Target, the C-terminal domain-containing GreA/GreB transcription elongation factor protein from Mucilaginibacter: MRTIPLILTKEEYKLLTDQYESVTTPVFNKQKLFQELKDAKIVGPQSMPLNVVSSNSDVLIWNINKNQTFSISIVAEDSPERGTNKIRVTDPIVVALLGYPAGAMTEWEMKDGINKFKVISVGQGRVDDALAGHHRS

Starting binder, a 117-residue nanobody: QVQLVESGGGLVQPGGSLRLSCAASRSLSGVYLSGWYRQAPGKERESVASHGLGVPNNYADSVKGRFTISRDNAKNTVYLQMNSLKPEDTAVYYCTTFDLRTGDTSWGQGTQVTVSS

The site centred on the target's strand from Asn67 to Ile72, with neighbouring strand residues such as Asn63 and Ile87. Around it lay Lys66, Pro92 and Ile93 in helices, and Gly83 to Asn85, Asp91 and Met110 to Asp112 in loops. Numbering is sequential along each chain and follows no antibody scheme. All structures and outcomes were computed, so every verdict below reflects a predicted interface and none a measured affinity. Each variant was made from the running best and compared with it.

G52A, in CDR2, was predicted to be very harmful. Gly52 had only grazed the target's Thr69, yet with alanine the complex could no longer be modelled reliably. The contacts do not explain this, although the loop may need a backbone shape or close fit that only glycine allows.

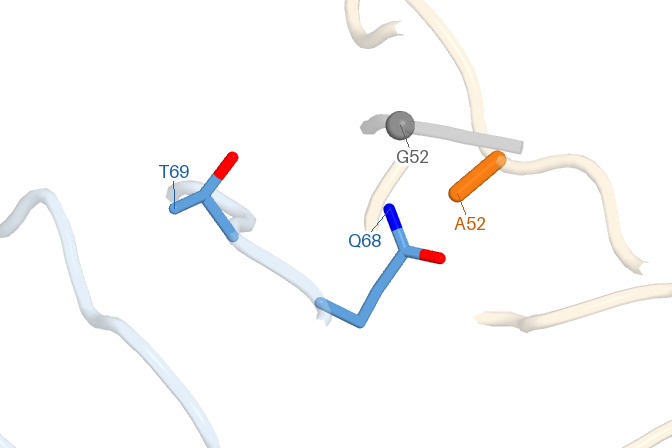
The G52A mutation beside target Gln68 and Thr69, with the old side chain in gray, the new one in orange and target residues in blue. In every panel, a dashed line is a polar contact in that particular model; some don't hold up in repeat predictions, and the text doesn't count them.

With T102D, in CDR3, predicted affinity increased greatly. Thr102 had rested against the target's Pro92 and Lys111 and formed a backbone hydrogen bond with the lysine. Aspartate preserved all of this and added a salt bridge to Lys111. Pairing opposite charges at an existing contact probably accounted for the gain, and the variant became the running best.

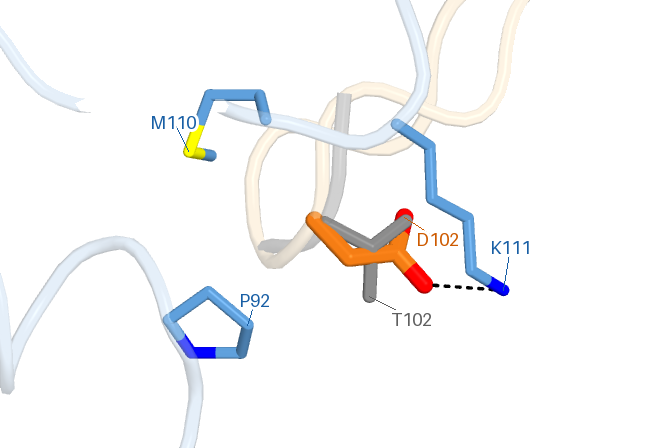
The T102D mutation with target Pro92, Met110 and Lys111.

The modelled interface deteriorated sharply with L53A. Leu53, in CDR2, had lain against the target's Phe70 while its backbone paired with Thr69 and Ser71. Alanine kept only the Ser71 bond, and binder Ser34, Ser50 and Asn58 lost contacts with target Gln68 or Asn67. The leucine side chain therefore seemed to help hold the binder along the whole strand.

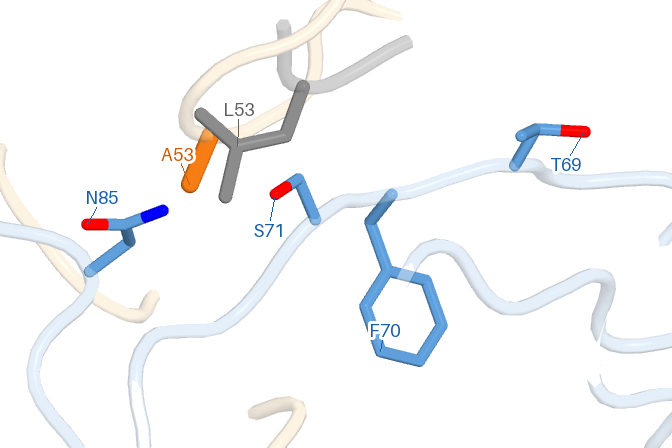
The L53A mutation with target Thr69, Phe70, Ser71 and Asn85.

S50I, also in CDR2, was expected to hurt badly. Isoleucine still touched the target's Gln68 but, lacking a hydroxyl, gave up the serine's hydrogen bond to the Asn67 backbone. Binder Tyr37 and Val55 found new contacts, while Ser34 lost its bond to Gln68 and Leu53 lost its hold on Thr69 and Phe70. A branched, nonpolar side chain apparently disturbed the fit against the strand.

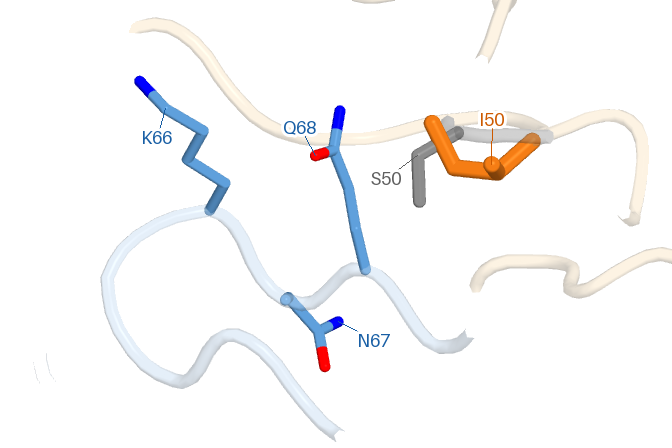
The S50I mutation with target Lys66, Asn67 and Gln68.

G103H, in CDR3, was predicted to be severely harmful. Gly103 had made only marginal contact with target Met110, Lys111 and Asp112, and the histidine variant yielded no dependable binding pose. The contacts offered no clear cause.

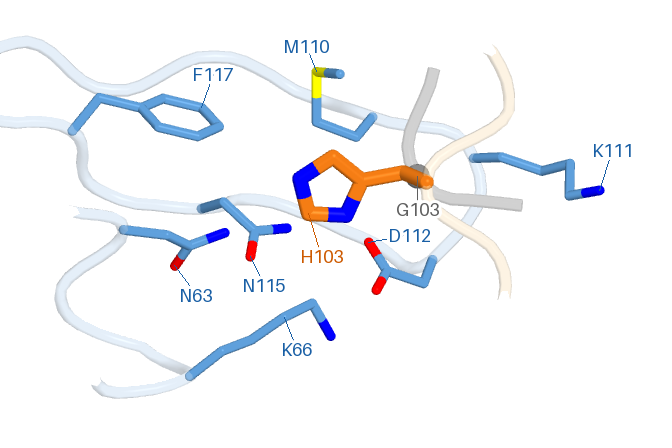
The G103H mutation with target Asn63, Lys66, Met110, Lys111, Asp112, Asn115 and Phe117.

The modelled interface improved with G30Y/L100I. In CDR1, Gly30 had hardly reached the target's Gly83 and Thr84, whereas tyrosine lay against both and against Asn85. In CDR3, Leu100 had contacted target Phe70, Ile72 and Ile87, of which isoleucine retained only Phe70. Binder Phe98 also gained contact with Asp112, and Asp104 left Lys111. Neither mutation could be credited alone, and both were carried forward.

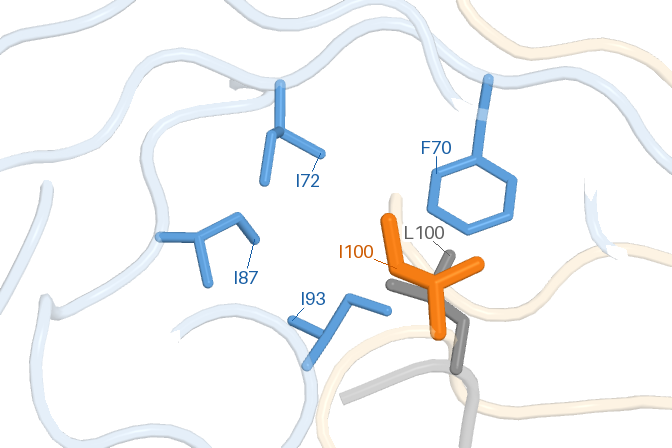
The L100I mutation with target Phe70, Ile72, Ile87 and Ile93.

V55A, in CDR2, was predicted to be helpful. Alanine touched the target's Thr69 as valine had, while binder Leu53 gained a further hydrogen bond to Ser71 and Phe98 lost its contact with Asp112. The smaller side chain may have let the loop settle closer to the strand. This variant became the running best.

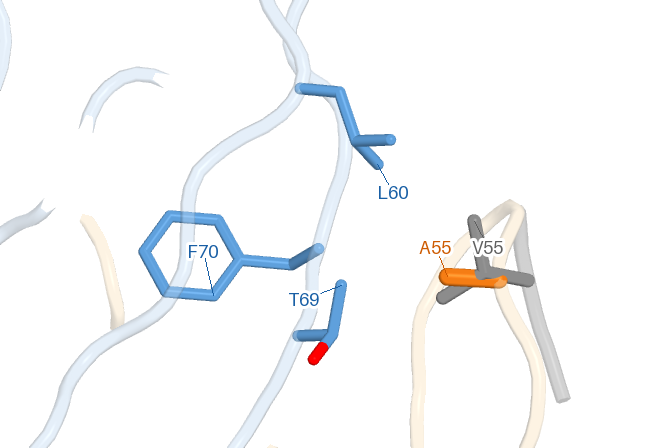
The V55A mutation with target Leu60, Thr69 and Phe70.

Predicted affinity was essentially unchanged by H51N. Both histidine and asparagine at this CDR2 position only brushed the target's Gln68, so little was at stake. Binder Phe98 regained contact with Asp112, but the mutation was not kept.

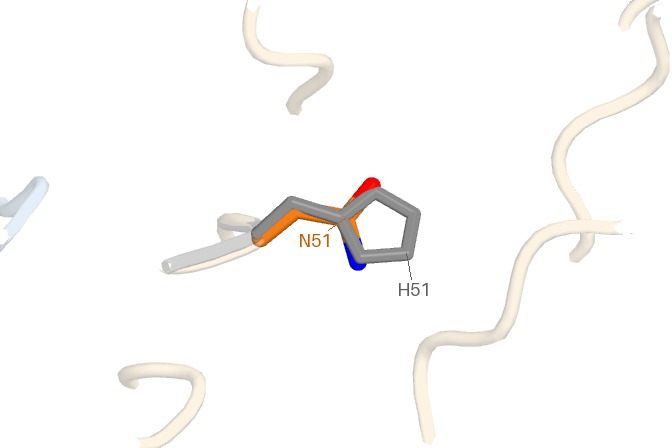
The H51N mutation, with no target residue near enough to be drawn.

With R101Y/D102T, predicted affinity decreased steeply. Arg101 had lain against target Ile87 and Asp91 and formed a backbone hydrogen bond with Ile93. Tyrosine kept only Ile87 and bonded to the Lys86 backbone instead. Thr102 lost both the salt bridge and the backbone bond to Lys111, and new contacts from binder Ile100 to Ile87 and from Asp104 to Lys111, the latter a salt bridge, did not compensate. The reversal of T102D probably contributed, but its share could not be separated from that of R101Y.

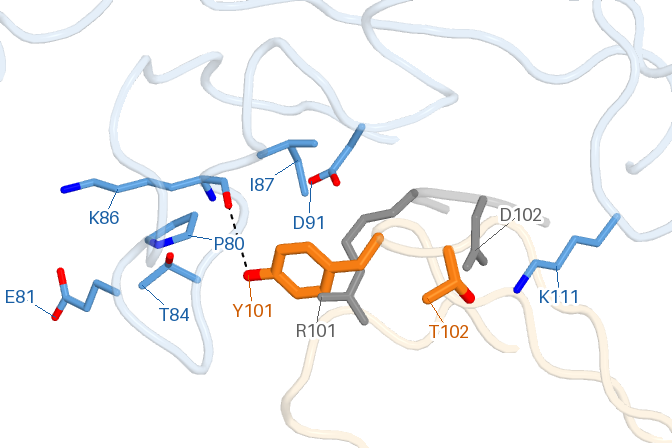
The R101Y/D102T mutations with target Pro80, Glu81, Thr84, Lys86, Ile87, Asp91 and Lys111.

N58V, in CDR2, was expected to hurt. Asn58 had hydrogen-bonded to the target's Thr69 and to the backbone of Asn67. Valine stayed in contact with Asn67 but could form neither bond, suggesting that the polar amide was what suited this edge of the strand.

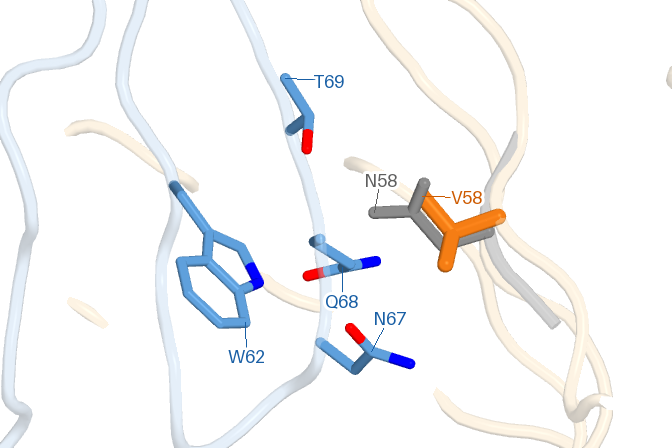
The N58V mutation with target Trp62, Asn67, Gln68 and Thr69.

G103Y was predicted to be harmless. Where glycine had made little contact, tyrosine hydrogen-bonded to target Asn63 and lay against Asn63, Lys66, Met110 and Phe117. Binder Phe98 and Asp104 also gained contacts, yet there was no net benefit and glycine was retained. Bulk alone thus seemed unlikely to explain the histidine result, although the two variants had different backgrounds.

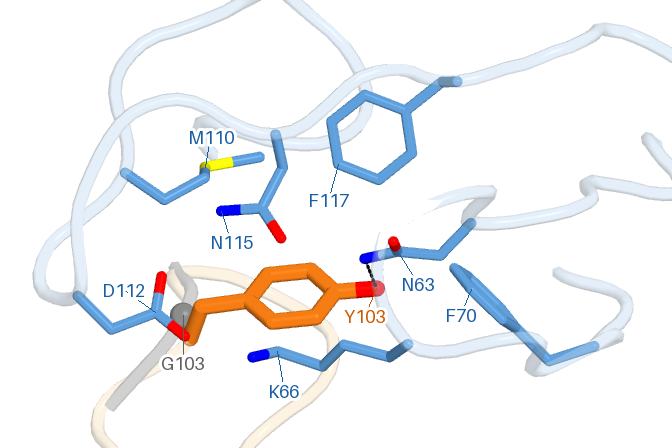
The G103Y mutation with target Asn63, Lys66, Phe70, Met110, Asp112, Asn115 and Phe117.

The modelled interface deteriorated drastically with S50R/T105Y, for which no credible pose emerged. In the running best, Ser50 bonded to the backbone of target Lys66 and Asn67, and Thr105, in CDR3, bonded to Asp112. Both small hydroxyl side chains were replaced with much larger ones. Crowding at position 50 would be consistent with S50I, but either mutation could have been responsible.

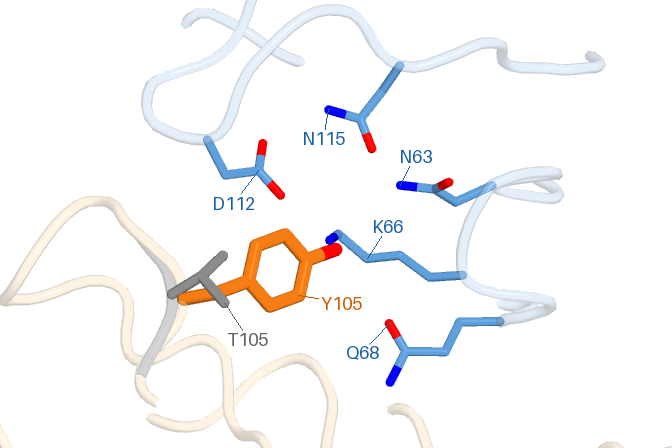
The T105Y mutation, laid onto the earlier design's pose, with target Asn63, Lys66, Gln68, Asp112 and Asn115.

Y30S made little difference to predicted affinity and was not adopted. Serine traded the ring's contacts with target Gly83 to Asn85 for a hydrogen bond to the Thr84 backbone, and binder Leu53 lost its additional bond to Ser71. This target loop appeared to accept a small polar partner about as readily as an aromatic one.

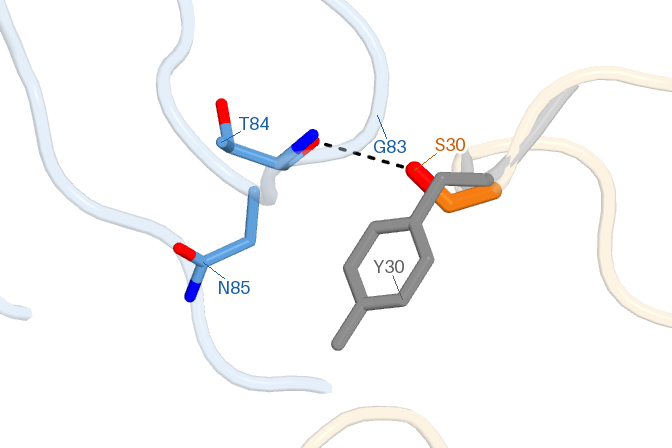
The Y30S mutation with target Gly83, Thr84 and Asn85.

S34R, in CDR1, was expected neither to help nor to hurt. The backbone of Ser34 had bonded to the target's Gln68, which arginine scarcely touched. Binder Tyr30 lost contact with Asn85, while Phe98 gained contact with Asp112. The Gln68 bond seemed dispensable on its own, and the running best stood.

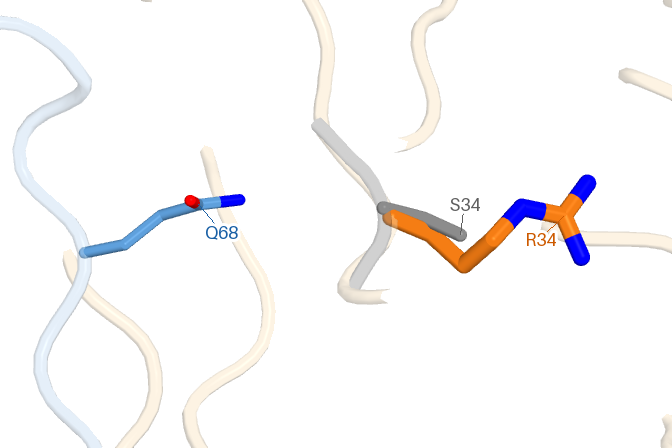
The S34R mutation with target Gln68.

T105I was likewise predicted to be harmless and was not carried forward. Isoleucine lost the threonine's hydrogen bond to target Asp112 but still touched that residue and also reached Lys66. The extra nonpolar contact may have offset the lost bond.

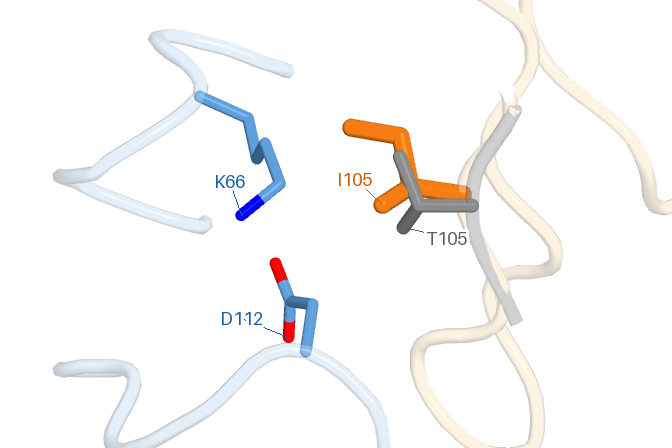
The T105I mutation with target Lys66 and Asp112.

The best design overall was G30Y/V55A/L100I/T102D, which had a confidently modelled interface and was predicted to bind far better than the start. Its sequence was: QVQLVESGGGLVQPGGSLRLSCAASRSLSYVYLSGWYRQAPGKERESVASHGLGAPNNYADSVKGRFTISRDNAKNTVYLQMNSLKPEDTAVYYCTTFDIRDGDTSWGQGTQVTVSS

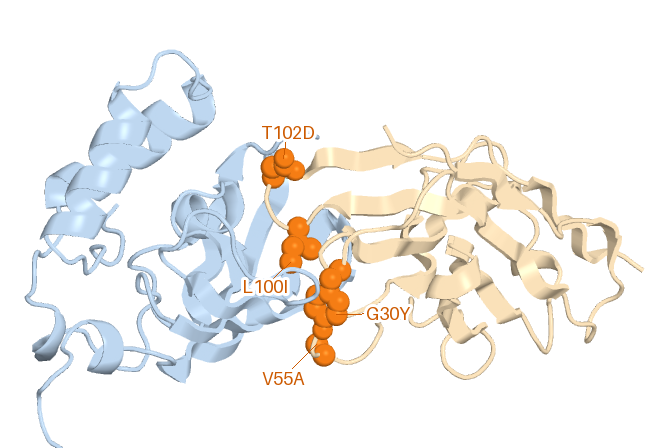
The whole final complex, with the target in pale blue, the binder in pale orange and side chains that differ from the start as orange spheres.

The predictions favored a binder that held the target's Asn67 to Ser71 strand with CDR2 and engaged Lys111 with CDR3. Along the strand, they favored a small hydroxyl at binder position 50, glycine at 52, a leucine-sized hydrophobe at 53 against target Phe70, alanine over valine at 55, and a hydrogen-bonding amide at 58. In CDR3, they favored aspartate at 102 opposite Lys111, in a loop that also had Ile100 on Phe70 and Arg101 beside Ile87 and Asp91, although those two binder residues were never varied alone.

Binder positions 30, 34, 51 and 105 each tolerated a different side chain without predicted gain, and 103 accepted tyrosine but not histidine. The predictions argued against enlarging Ser50 or Gly52, trimming Leu53, making position 58 nonpolar, or giving up the charged pair of residues Arg101 and Asp102.